# Binder design review: a FAS1 domain-containing protein

The target is a FAS1 domain-containing protein from Chlamydiia.

Target sequence: MPYTLILLFIISFISRLNATETTEPQISTNALPSASPHFDSLPKEHPELSTFVLLVNKAELKDLFNGTGPFTVFAPTDEAFKKLGQKKLDELMKPEKRDELSEILLYHVIPGKYLSKSLKSKEASTINGKPITITIEDNAVMINKAKILKTDIVGPNGVIHEIDTVLIP

Starting minibinder: DSLLFRRFVREALELIEVLENPKASRAEREAKFRRFERVYKRAKRRLEKLIKKNKKYADAYIDAYNIYENLKEELAQ

The predicted pose of the binder on its target:
Amino acid sequence: MPYTLILLFIISFISRLNATETTEPQISTNALPSASPHFDSLPKEHPELSTFVLLVNKAELKDLFNGTGPFTVFAPTDEAFKKLGQKKLDELMKPEKRDELSEILLYHVIPGKYLSKSLKSKEASTINGKPITITIEDNAVMINKAKILKTDIVGPNGVIHEIDTVLIP
Amino acid sequence: DSLLFRRFVREALELIEVLENPKASRAEREAKFRRFERVYKRAKRRLEKLIKKNKKYADAYIDAYNIYENLKEELAQ
Repeated sequence: MPYTLILLFIISFISRLNATETTEPQISTNALPSASPHFDSLPKEHPELSTFVLLVNKAELKDLFNGTGPFTVFAPTDEAFKKLGQKKLDELMKPEKRDELSEILLYHVIPGKYLSKSLKSKEASTINGKPITITIEDNAVMINKAKILKTDIVGPNGVIHEIDTVLIP
Repeated sequence: DSLLFRRFVREALELIEVLENPKASRAEREAKFRRFERVYKRAKRRLEKLIKKNKKYADAYIDAYNIYENLKEELAQ
């Protein structure tokens, strides 16, 4: 049965690359349940992530985060954004900075679902294209210089780990 | 880009055929995986560049990663 999942990823890959074509095969793919908008409910269940969710919406990345994944997000808490500074945060929220904000936010995402027990010391490729360094220390997991604060916020399309510092590419 | 991504798909499907074959040797499976892996690495780099131009390629990048990692895990079995 493992090849069924892989074949579904292959079909999805083909479909993503054909996005500019409006004529699709008539073969139905409705057998798979599609994700609920887990990302939109995050501030209710995890209010410490409210700034992160706001910025994802400002960068127009909501569709990516509500996509099928799976992916892992290292989401900075509201306290992490305070450490970045209000002046920098206000600058990133300007419409003309949307591409810069996008690059920063995508630096917080790696493909694949990695629960805390699956994290290993290594370099990992982010959606931004630049790598992050995952370091396992005694009783701590570091993403670059950021410390993981809370792990394993699992949703239908991935997992979120909270970090104490904004990752800058 | 179309040819590279079609080659990635073809190599993934051919690797599945080899991995499903109970008579394929370990050496045959590993050689086919190395060929697939080279194409994956090329596709990965191209998708990273395409994402900078159009963020919708991020979903394809995630799919390609998951194809690669699942096939790598199957080889290890």

All structures and effects on binding described here are computed, and none has been tested by experiment.

## Binder helix 1 and the start of helix 3

Step 1. Scoring F5I+I16W+E20W suggests poorer binding to the target. In the starting design, binder F5 rests on F13 and L17 of the target's N-terminal helix, while binder I16 and E20 lie against target Y3. None of the replacements holds a steady contact, and binder D63 and N70 also lose contacts with that helix. The tryptophans may be too bulky here, but their effect cannot be separated from that of F5I.

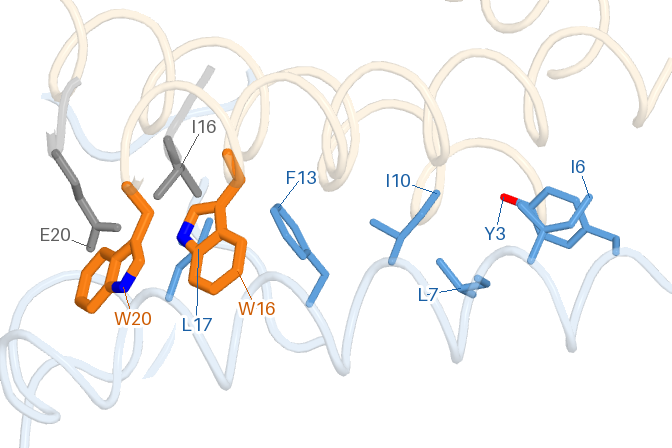
I16W and E20W near target Y3, I6, L7 and I10, with old side chains gray, new ones orange and target residues blue. Each close-up shows one of several predicted models, with close polar atoms joined by dashes; the text counts only contacts that most of the models share.

Step 2. The K56R change is predicted to be about neutral for binding. Binder K56, on helix 3, leans on target A19, whereas arginine only grazes A19 and T20. It keeps the positive charge and finds no firm new partner, so the starting design remains the current lead.

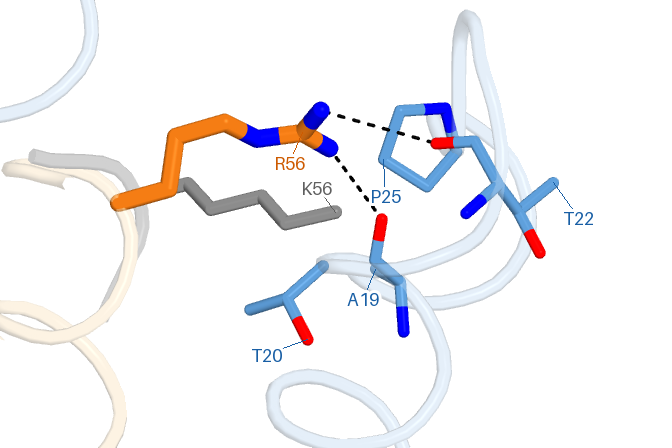
K56R beside target A19 and T20.

## The middle of binder helix 3

Step 3. The N66F variant is expected to bind less tightly than the current lead. Binder N66 sits against target F9 and P70, and phenylalanine extends that contact to G69 and G112. Binder I62 loses touch with target F71, so the ring may disturb nearby packing as it adds its own.

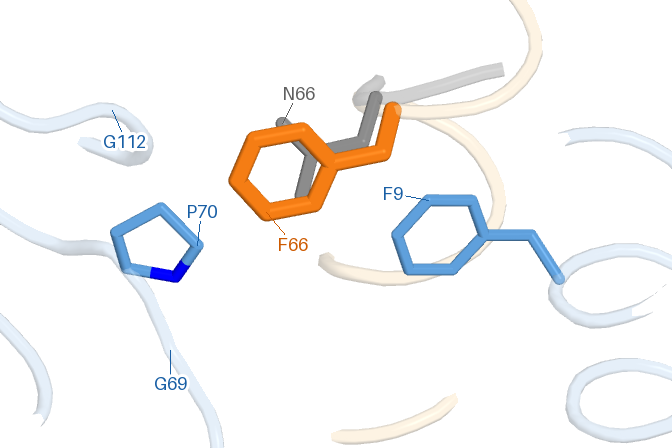
N66F among target F9, G69, P70 and G112.

Step 4. Scoring Y65H suggests weaker binding. Binder Y65 covers target P111 and G112 and hydrogen-bonds to target Y114. The shorter histidine keeps only the P111 contact in this background, which plausibly explains the decline.

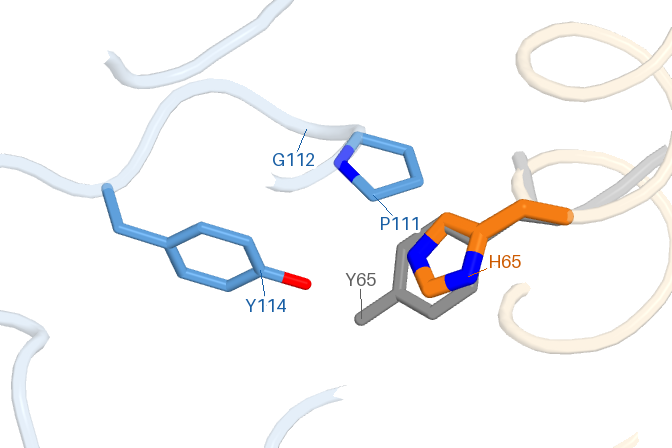
Y65H beside target P111, G112 and Y114.

Step 5. The D59G+Y65H+N66F combination helps predicted binding and becomes the current lead. Glycine gives up binder D59's salt bridge to target R16. Binder H65 now hydrogen-bonds to target Y114 and the backbone of P111, and binder F66 lies on target L5, F9 and P70. Binder I62 also picks up target P70, and binder D63 picks up target F9.

Two of these mutations were unfavorable alone. Removing the side chain at 59 may let the helix settle into a position that suits both rings, but D59G is never tested alone, so the gain belongs to the combination.

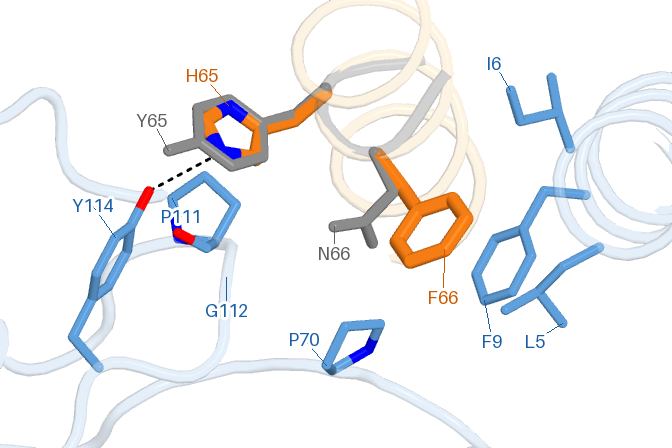
N66F and Y65H against target L5, F9, P70, P111 and Y114.

## Binder helix 2 and the target loops

Step 6. The E48D+I51V+H65N variant is expected to bind far less tightly than the current lead. In the lead, binder E48 and I51 on helix 2 touch target G129 and I127, while binder H65 bonds to target P111 and Y114. Every replacement is smaller and may fall short of its partner, but the model cannot place this variant reliably, so its contacts are unknown.

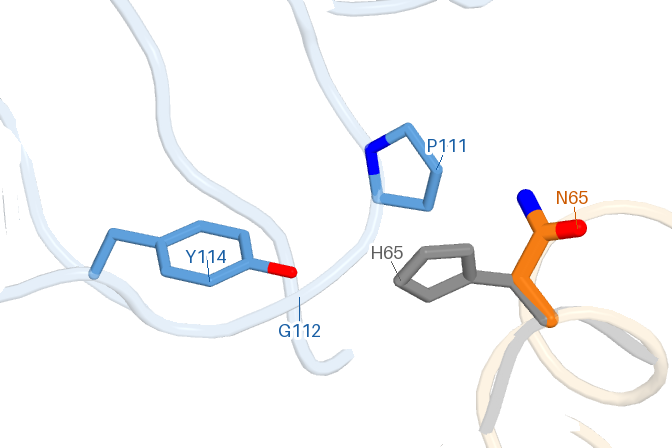
H65N near target P111, G112 and Y114, with the variant superimposed on the earlier design's pose.

## The target's N-terminal helix

Step 7. Scoring F5L suggests essentially unchanged binding, and the lead stays as it is. Leucine reaches target F13 and L17 just as phenylalanine does, although binder V9 and A60 lose contacts along the same helix. An aromatic ring seems unnecessary at this position.

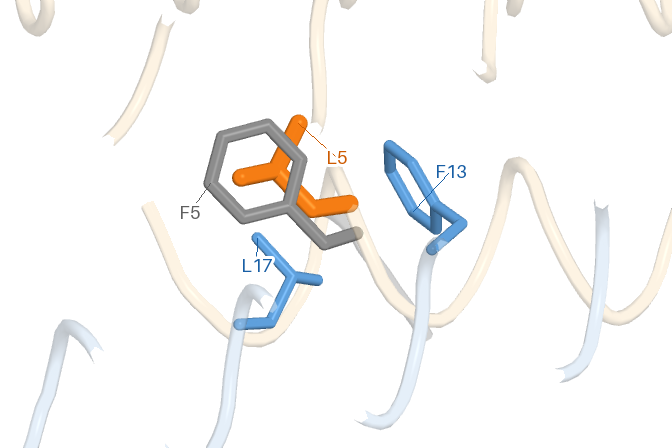
F5L against target F13 and L17.

Step 8. The F5W+I16W+L71M change badly hurts predicted binding. Binder W5 keeps target F13 and L17 and adds a hydrogen bond to target E21, while binder M71 keeps target I6. At binder position 16, tryptophan trades isoleucine's hold on target Y3 and L7 for P2, Y3 and I6. Binder D1 also ends up near the like-charged target E21. Repulsion or crowding could be responsible, but no single cause is isolated.

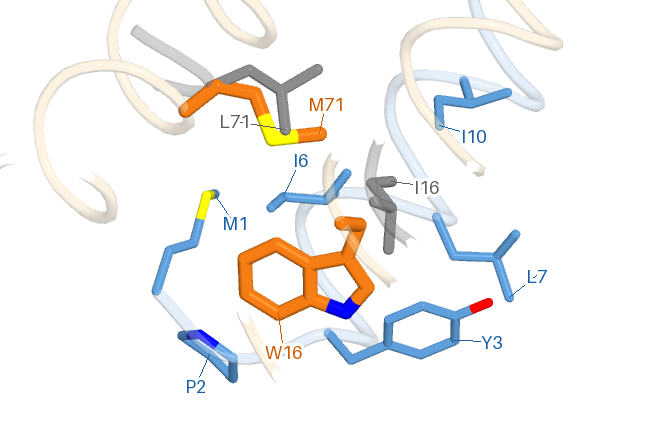
I16W and L71M near target P2, Y3, I6 and L7.

## Where the target's helix meets its loops

Step 9. The A60N+I62M+F66Y variant is expected to bind much more weakly than the current lead. Asparagine replaces a small nonpolar side chain on target F13 and L17, bonding to the F13 backbone and touching R16. Binder M62 trades target G69 and P70 for F71 and P111. Binder Y66 bonds to the target P70 backbone but leaves L5, and helix 2 loses contacts with target I127 and N128. The new hydrogen bonds apparently fail to repay the altered packing.

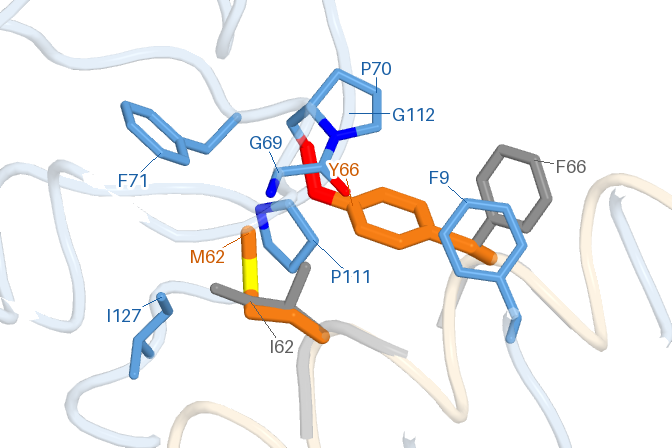
I62M and F66Y among target F9, G69, P70, F71, P111 and I127.

Step 10. Scoring L47I+F66N+A76S suggests much poorer binding. Binder I47 settles on target F13, which leucine only brushed, and position 76 has no steady target contact in either form. Returning position 66 to asparagine keeps target F9 but drops L5 and P70, while binder K44 loses its bond to target S125. This fits a role for F66 in the current lead, though the other mutations may contribute.

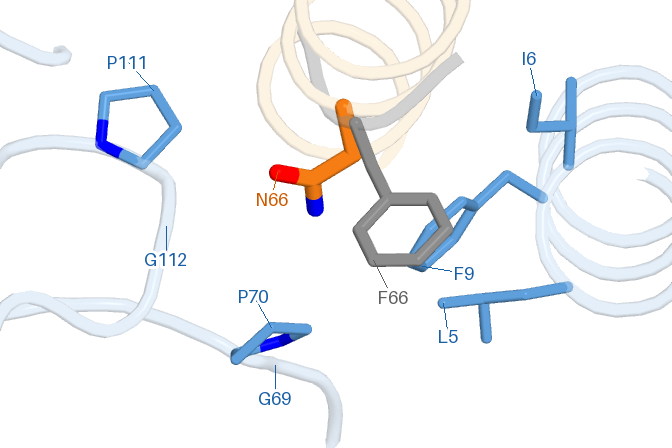
F66N near target L5, F9 and P70.

Step 11. The V9Y+Y61H+F66M change sharply reduces predicted binding. Each site loses a nonpolar partner: binder position 9 gives up target I10, position 61 gives up P111, and position 66 gives up L5. Binder K52 also loses its bond to the target N128 backbone. Poorer shape matching across several patches is a likely explanation.

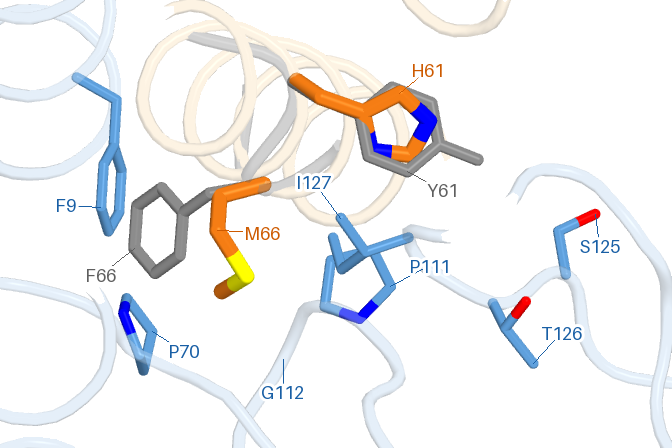
F66M and Y61H near target F9, P70, P111 and I127.

## Flanks of the interface

Step 12. The F8E+E20Y+I67G variant is expected to bind far more weakly than the current lead. In the lead, binder F8 covers target F13, binder E20 meets Y3, and binder I67 lies on I6, F9 and I10. The variant has no dependable modeled placement. A charge facing F13 and a helix-weakening glycine in place of I67 are both plausible liabilities.

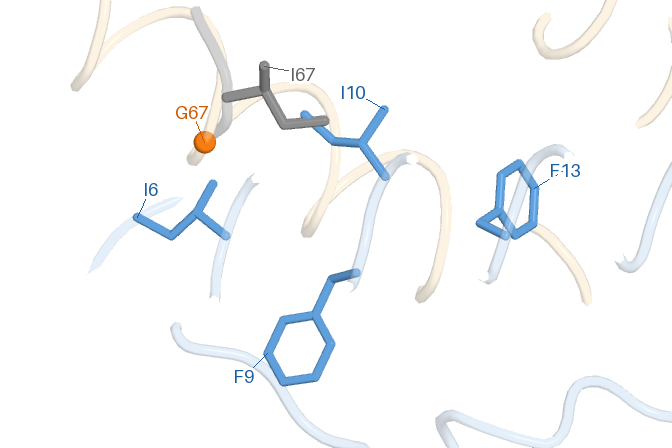
I67G beside target I6, F9, I10 and F13.

Step 13. Scoring K44D+Y61R+E74I suggests a large loss of binding. Aspartate forfeits binder K44's hydrogen bond to target S125. Arginine replaces binder Y61's packing on target P111 and I127 with bonds to the T126 and I127 backbone, and binder position 74 shifts from target P2 and Y3 to M1 and Y3. Binder H65 also lets go of target Y114. The P111 and I127 patch may prefer a ring to polar contacts.

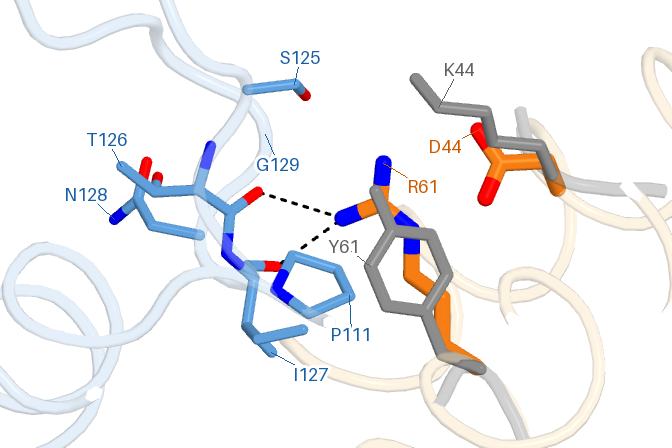
Y61R and K44D near target P111, S125, T126 and I127.

Step 14. The E20H change hurts predicted binding. Both side chains lie against target Y3, so the contacts do not explain the difference.

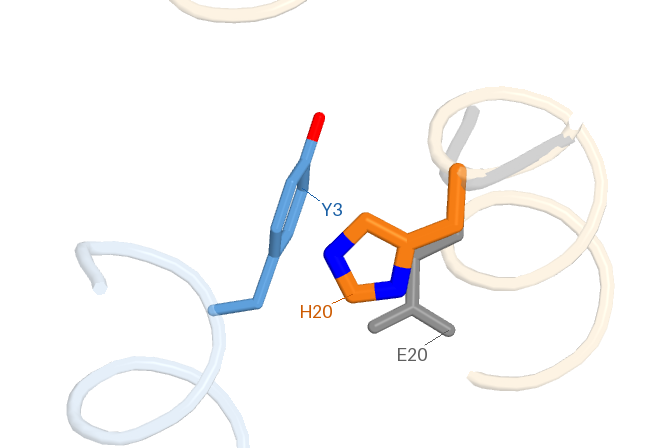
E20H beside target Y3.

## Along the face of the target's helix

Step 15. The V9P+E20R+N70D variant is expected to bind much less tightly than the current lead. Binder R20 and D70 keep target Y3 and I6, respectively, but proline at binder position 9 loses target I10. Helix 2 again comes away from target I127 and N128. Proline lacks the backbone NH that a helix relies on and may distort helix 1, though the charge changes could also matter.

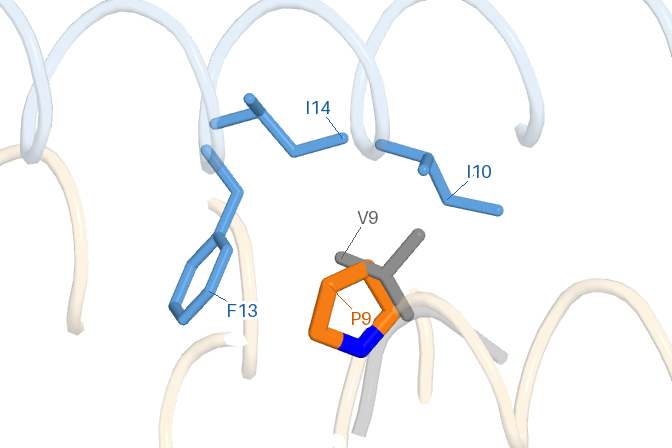
V9P beside target I10, F13 and I14.

Step 16. Scoring D63E suggests better binding, and this variant becomes the current lead. Binder D63 already touches target F9, S12 and F13, hydrogen-bonds to S12 and the F13 backbone, and forms a salt bridge with R16. Glutamate keeps all of this and also packs against R16. Its extra methylene probably improves the fit while preserving the charge.

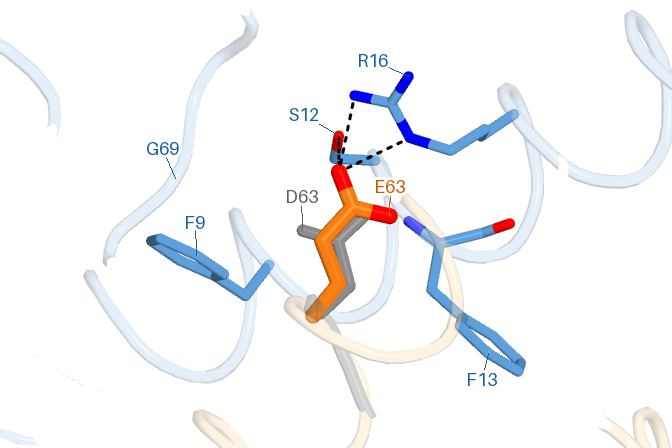
D63E among target F9, S12, F13 and R16.

## What the target wants

The best design carries D59G+D63E+Y65H+N66F. It is predicted to bind far better than the starting design, with a confidently modeled interface.

Final minibinder: DSLLFRRFVREALELIEVLENPKASRAEREAKFRRFERVYKRAKRRLEKLIKKNKKYAGAYIEAHFIYENLKEELAQ

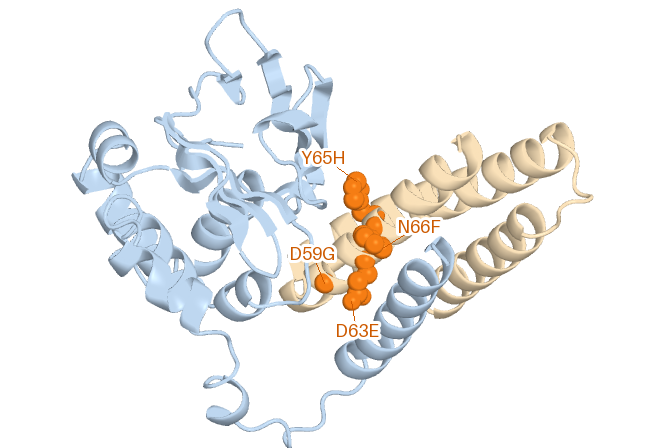
The complete final complex, with the target pale blue, the binder pale orange and side chains that differ from the start as orange spheres.

The predictions favor close nonpolar coverage of the target's N-terminal helix. Binder F5, F8, V9, A60 and A64 surround target F13, while binder I16, I67 and L71 continue the surface toward Y3. Leucine serves about as well as phenylalanine at binder position 5. Beside this surface, glutamate at binder position 63 suits target S12 and R16, the clearest gain from a single mutation.

On the target's loops, the models favor retaining binder Y61 and I62 around I127, with binder K44, I51 and K52 holding S125, I127, N128 and E103. Binder H65 bonds to target P111 and Y114, and binder F66 bridges target L5, F9 and P70. These rings are best carried together with G59, since each alone lowers predicted binding.

The predictions argue against histidine at binder position 20. More tentatively, because the evidence comes from combined mutations, they disfavor tryptophan at 16, proline at 9, glycine at 67, charge at 8 or 61, and shorter side chains at 48 and 51. Several variants gain hydrogen bonds and still fare much worse in the models, so a new bond is a poor reason to give up existing packing.